# A nanobody against the strands of a bacterial RES domain

A tryptophan on one strand of this bacterial RES domain-containing protein lies against the nanobody's CDR3, with the target's N-terminal strand running alongside. The structures here are models, and every verdict on binding is a prediction drawn from them, with nothing measured.

Target: MIATLPLKSVSGIFFRAVDPLHAAEALSGSRGDGRYSRAGQPTLYLSASLEGVEAALIAHRASDERERVVLRFAVEAVRIADLRDGDTLARVREEAGDPFADWRETAAPPSWSVRDWIEAQGADGLIDPSRKAPGLWHLVLFRWNVPGGPIVRPQ

Starting nanobody: QVQLVESGGGSVQAGGSLRLSCAASGYTSSTQAYGWFRQAPGKEREGVAALNIAVGRTYYADSVKGRFTVSLDNAKNTVYLQMNSLKPEDTALYYCAASVEPIFDILDDDNYNYWGQGTQVTVSA

Computed backbone of the complex, before any changes:
Amino acid sequence: MIATLPLKSVSGIFFRAVDPLHAAEALSGSRGDGRYSRAGQPTLYLSASLEGVEAALIAHRASDERERVVLRFAVEAVRIADLRDGDTLARVREEAGDPFADWRETAAPPSWSVRDWIEAQGADGLIDPSRKAPGLWHLVLFRWNVPGGPIVRPQ
Amino acid sequence: QVQLVESGGGSVQAGGSLRLSCAASGYTSSTQAYGWFRQAPGKEREGVAALNIAVGRTYYADSVKGRFTVSLDNAKNTVYLQMNSLKPEDTALYYCAASVEPIFDILDDDNYNYWGQGTQVTVSA
């Protein structure tokens, strides 16, 4: 017997750093590869705190030197898998792979299979804990602003 | 840090009304929700009413729906709980709480970072 994956509701203010030249496209989602998305698989990555987004800005500044702006979004979502929960994480690792394995140097990282498996369970997104900064986390949405899906509004 | 100070408690006969106030001060710009909780003697603390500022919604425990109203005066940074048609079962120490983090369950006290000292409400038969 396979139990259903626990899914949570979450709401609040979330943050995304964007190139000001493309701020009008902030809700288009990812275009290239990310930890939980392939190119062609748009995904919205949101930081749960200003601290989390600022840490990411420092890491990226050396490569492009352009100033980024931090946008704020009000989010309401009801079907989110929380990878901070030990039972959820253990289930995901058993069924789909380690979401925290290095994704940048692997042709088919386990985190892509994790995203696909979680989505197949009926989830609209997941919570991804920071591996470098305990207590920080990101909300990763597979769909948004469609009927029955998470609501994301600019603030 | 957010500091919360409740006021407006007191004694009232059943059927009466009270309005509780919660003055918020300090670093309130990061607050995402305010909640009212209550604890009767010998009982666990329970969520009563809450305002999710981030998404502009109010929430109520079933036991108080239609009788209690939560609101916020942004200019005064003050949260109110209007309590009408009070019953003896509403007798409790009422707490104001604030969350500076995203909300998973707005009536669950685990979601709240900052708490006031409480104000007593006593409803006599």

Numbering runs sequentially along each chain, without an antibody scheme. The starting design is the baseline until a variant improves on it.

## CDR3 and the surface around Trp137

The first variant is Q32G/I53T/P102L/D110P. The binder's Gln32 lies against target Ile13 and hydrogen-bonds to its backbone, Pro102 rests on target Phe14 and Trp137, and Ile53 and Asp110 make no lasting contact. The predicted effect is strongly negative. No reliable pose emerges, and the blame cannot be assigned to one replacement.

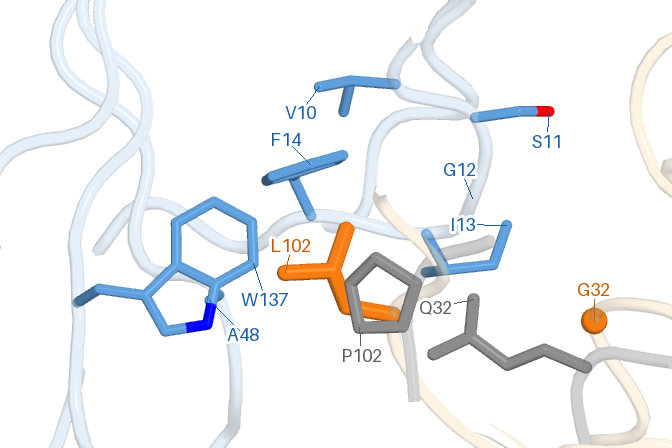
P102L and Q32G near target Ile13, Phe14 and Trp137, with old side chains gray, new ones orange and target residues blue. Only one of the repeated predictions is pictured each time, with dashes for its possible hydrogen bonds; the description keeps to bonds found in a majority of the models.

Q32F/A54F/I103D/F104W changes Gln32 again, along with Ala54, which touches target Gly12 and Ile13. Binder Ile103 shares a backbone hydrogen bond with target Ser11, while Phe104 covers target Lys8, Val10, Ile127 and Trp137. This too has a large negative predicted effect, leaving the pose uncertain. The added bulk may be hard to accommodate.

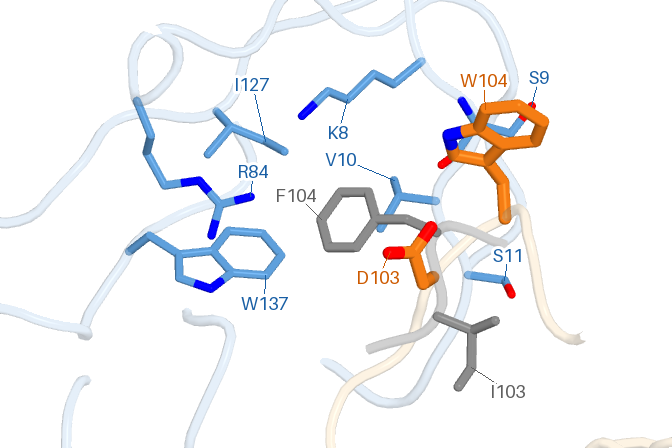
F104W and I103D, laid onto the baseline pose, near target Val10, Ser11 and Trp137.

P102S alone replaces the proline on target Phe14 and Trp137. The predicted effect is sharply negative, with no dependable docking. Proline probably both offers a nonpolar ring to these aromatics and restrains the loop, and serine does neither.

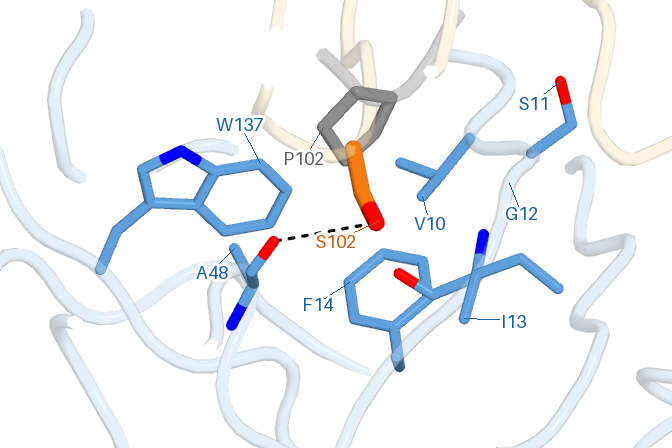
P102S beside target Phe14 and Trp137.

R57K/F104L alters the binder's salt bridge to target Glu76 and its aromatic contact around Val10 and Trp137. Here the predicted effect is negative. Lys57 keeps the bridge, but Leu104 reaches only Val10, so the thinner packing is the likelier cause.

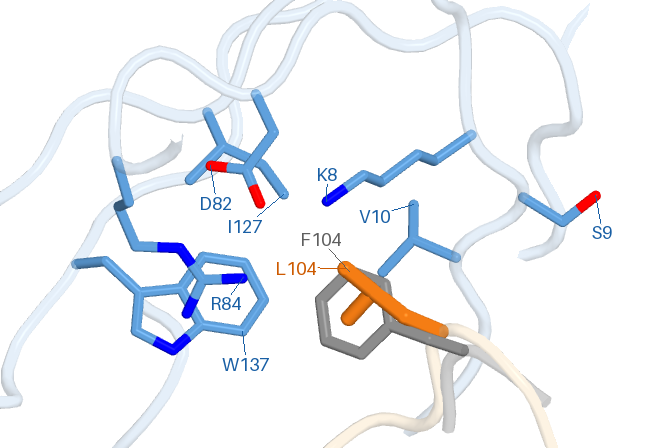
F104L among target Lys8, Val10, Ile127 and Trp137.

T31I/I53T/F104Q/N111E replaces the same phenylalanine and three binder residues with no steady contacts. Again the predicted effect is negative. Gln104 touches target Val10 and hydrogen-bonds to Asp82, while the others stay uninvolved. That bond apparently fails to compensate for leaving the rest of the patch uncovered.

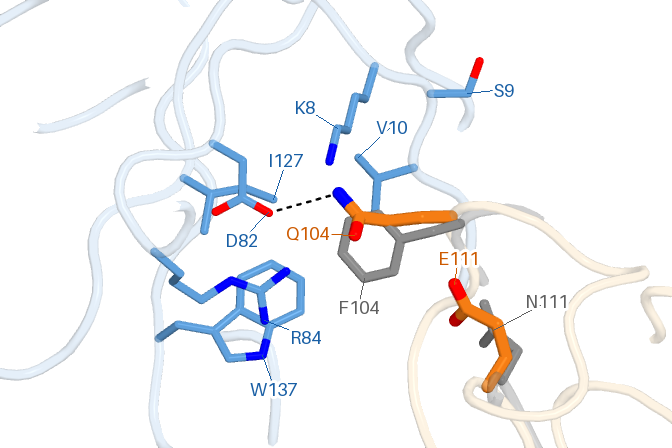
F104Q and N111E, with target Val10, Asp82 and Trp137.

## CDR2 and its CDR3 neighbors along the Ser11 strand

A54V enlarges the binder residue on target Gly12 and Ile13. The predicted effect is neutral, and the baseline stands. Valine adds target Ala74 while Phe104 loses Lys8, perhaps an even trade.

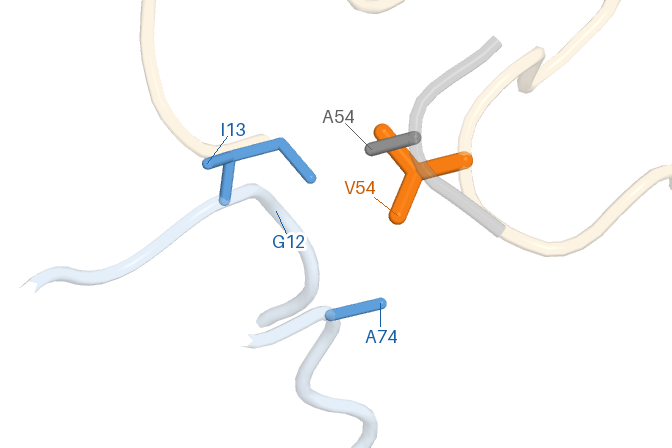
A54V against target Gly12, Ile13 and Ala74.

In N52L/V55M, the outgoing asparagine hydrogen-bonds to target Ser11 and the valine touches Glu76. A strongly negative predicted effect follows, without a trustworthy pose. Leucine's side chain cannot make that hydrogen bond, a plausible cause, though methionine may contribute.

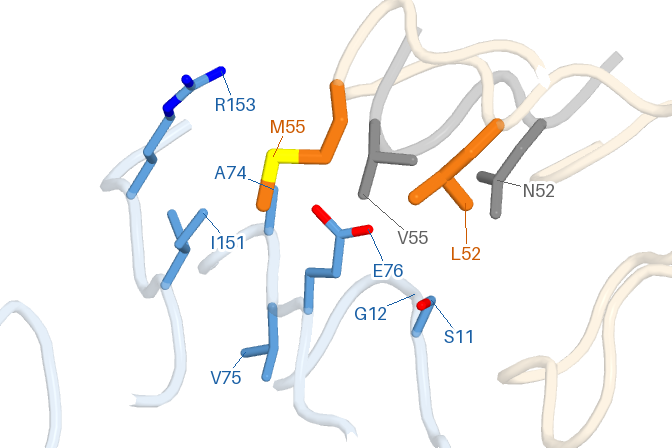
V55M and N52L near target Ser11, Ala74 and Glu76.

P102I puts a branched hydrophobic residue where proline meets target Phe14 and Trp137. The predicted effect is heavily negative, and the complex no longer models convincingly. Taken with serine, this suggests that proline's shape and backbone restraint matter beyond its hydrophobicity.

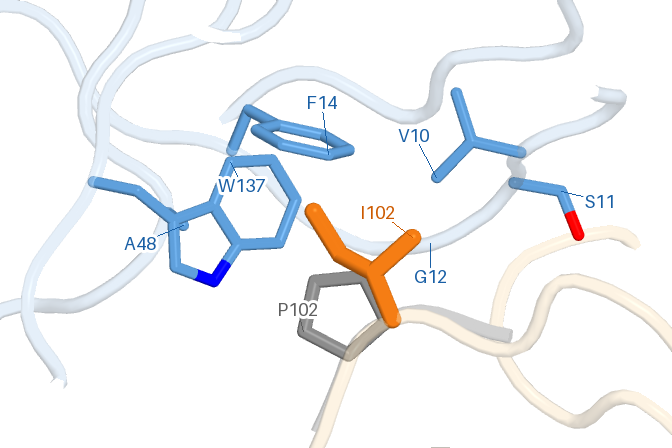
P102I, laid onto the baseline pose, beside target Phe14 and Trp137.

V55T/R57V/I103P/F104S changes both binder residues on target Glu76, the backbone partner of Ser11, and the phenylalanine over Val10. Its predicted effect is strongly negative, with no settled pose. Proline lacks an amide hydrogen and could disturb pairing with the strand, but the replacements cannot be separated.

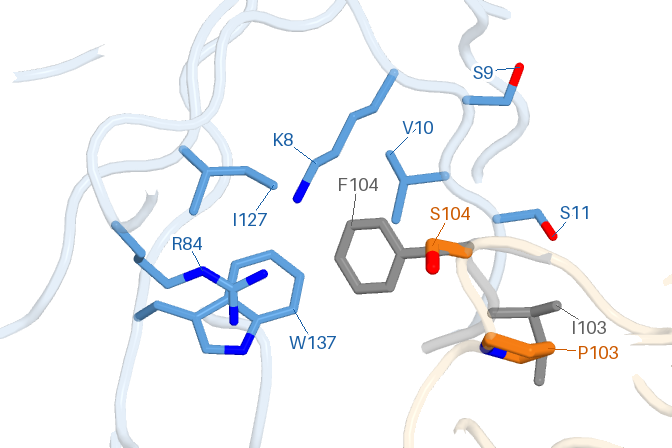
F104S and I103P, laid onto the baseline pose, near target Val10, Ser11 and Trp137.

## The surface around Glu76

V55W/S99L replaces the valine on target Glu76 and a serine without steady contacts. The predicted effect is positive, and both carry forward. Trp55 spreads across target Ala74, Val75, Glu76, Ile151 and Arg153, hydrogen-bonding to Ser11 and the Val75 backbone. Binder Pro102 gains target Ala48 and Ile103 settles against Ser11, though Ala54 leaves Gly12. Since Leu99 stays off the target, the broad indole is the probable source of the gain, although it is not tested alone.

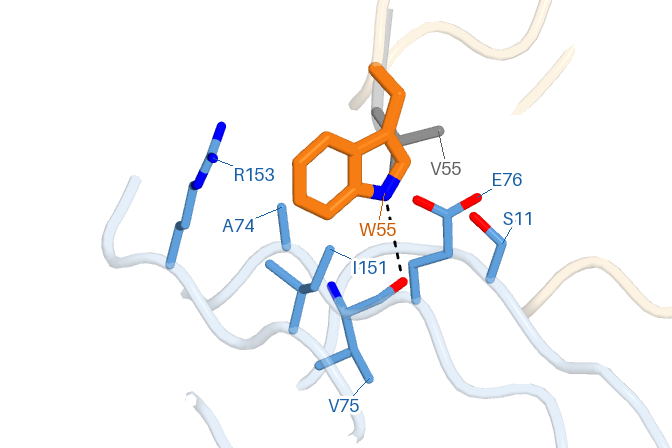
V55W with target Ser11, Ala74, Val75, Glu76, Ile151 and Arg153.

R57T removes the arginine that pairs with target Glu76. This has a positive predicted effect and joins the baseline. Thr57 makes no lasting contact, Ala54 regains target Gly12, and Trp55 loses its bond to Ser11. The contacts do not readily explain the improvement, but the salt bridge appears dispensable with Trp55 present.

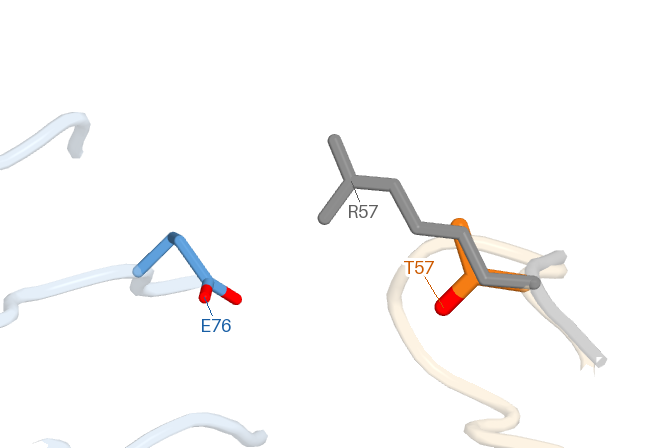
R57T near target Glu76.

## The CDR loops from Val10 to Leu50

L99K/F104G/D110K/N113R removes the phenylalanine covering target Lys8, Val10, Ile127 and Trp137, and makes three noncontacting binder positions basic. The predicted effect is positive, so all four enter the baseline.

Gly104 only grazes target Ser9, and the basic residues make no steady contacts, but the loop rearranges. Ile103 now lies on Lys8, Val10 and Trp137, while Pro102 takes over the backbone bond to Ser11. Binder Glu101 forms a salt bridge with target Arg84 and a hydrogen bond with Trp137, and Ala54 gains Ala74. Glycine may permit a shift that leucine and glutamine do not, although the charge changes and the altered CDR2 could also matter.

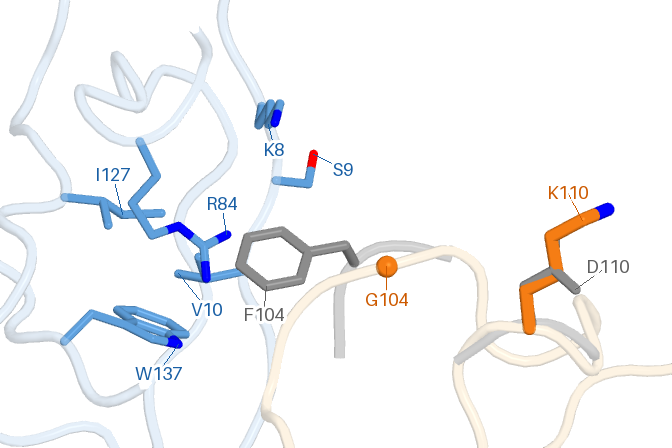
F104G and D110K, with target Val10, Arg84 and Trp137.

I103P replaces the isoleucine now resting on target Lys8, Val10 and Trp137. The predicted effect is steeply negative, and no credible pose remains. A second consecutive proline probably distorts the loop while giving up that packing.

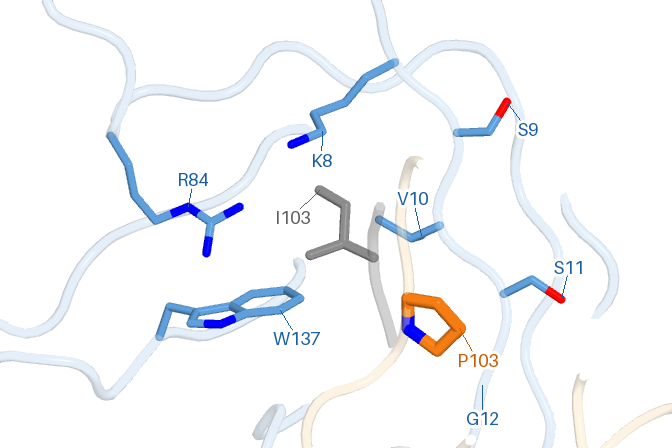
I103P near target Lys8, Val10 and Trp137.

Y27M/P102V/I103F/G104L changes a tyrosine that brushes target Leu50, plus Ile103 on the Val10 patch and Gly104 by Ser9. It also replaces Pro102, which bonds to Ser11 and touches Gly12, Phe14, Ala48 and Trp137. The predicted effect is strongly negative.

Val102 keeps the backbone bond and contacts Val10, Phe14 and Trp137, and Leu104 meets Ser9 and Ser11. However, Phe103 only skims the surface, Met27 has no steady partner, and Glu101 loses both Arg84 and Trp137. The bulkier loop seems unable to seat as before.

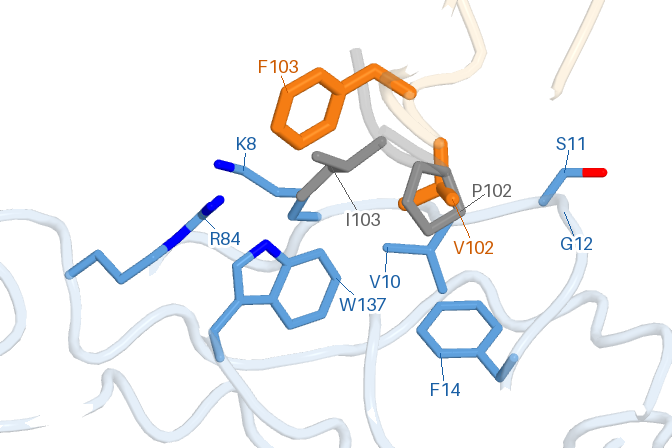
P102V and I103F near target Val10, Ser11, Phe14 and Trp137.

Y27V/S30G/N52W/P102D replaces two binder residues that graze target Leu50, the asparagine bonded to Ser11, and the proline on Phe14 and Trp137. The predicted effect is large and negative, with the pose unresolved. A carboxylate against those aromatics and a bulky indole beside Ser11 are both plausible culprits.

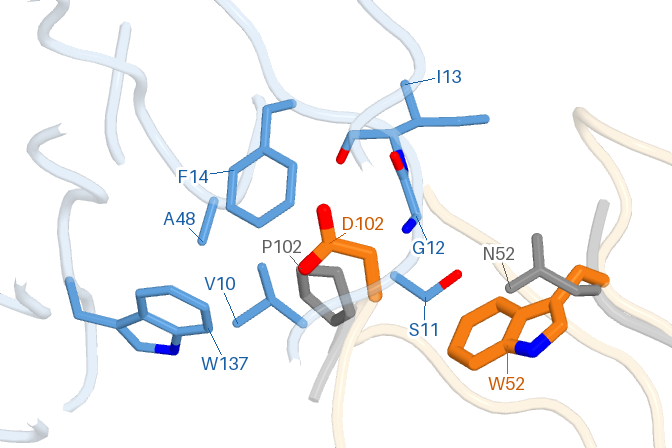
P102D and N52W, laid onto the baseline pose, near target Ser11, Phe14 and Trp137.

## What the target asks of a binder

The best design carries V55W/R57T/S99K/F104G/D110K/N113R. It is predicted to bind far better than the start, with a confidently modeled interface.

Its sequence: QVQLVESGGGSVQAGGSLRLSCAASGYTSSTQAYGWFRQAPGKEREGVAALNIAWGTTYYADSVKGRFTVSLDNAKNTVYLQMNSLKPEDTALYYCAAKVEPIGDILDDKNYRYWGQGTQVTVSA

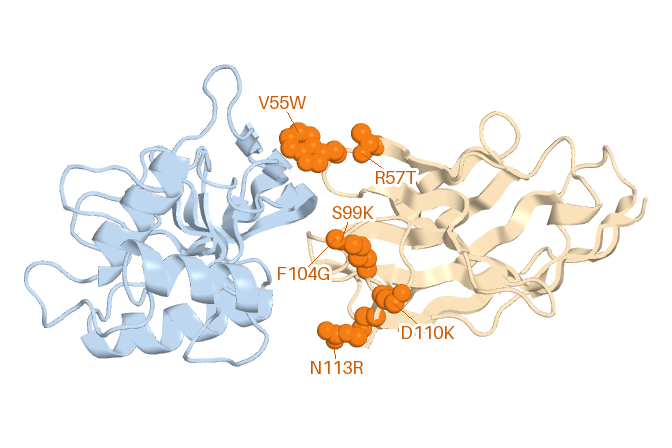
The whole final complex, target pale blue and binder pale orange, with side chains that differ from the start as orange spheres.

The predictions favor a CDR3 fitted closely around target Trp137. Binder Pro102 lies against it and Phe14 while pairing with the Ser11 backbone, Ile103 supplies aliphatic packing on Lys8 and Val10, and Glu101 offers a carboxylate to Arg84. At binder position 104, they favor either phenylalanine covering the Val10 patch or, in the rearranged loop, glycine with Ile103 covering it instead.

In CDR2, the models favor a broad aromatic at 55, over target Ala74 to Glu76, Ile151 and Arg153, and a small residue at 54. They also retain polar Asn52 and CDR1's Gln32, bonded to target Ser11 and Ile13, though neither is tested alone. A salt bridge to Glu76 appears unnecessary.

The predictions argue against replacing Pro102, putting proline at 103, or leaving the Val10 patch only partly covered.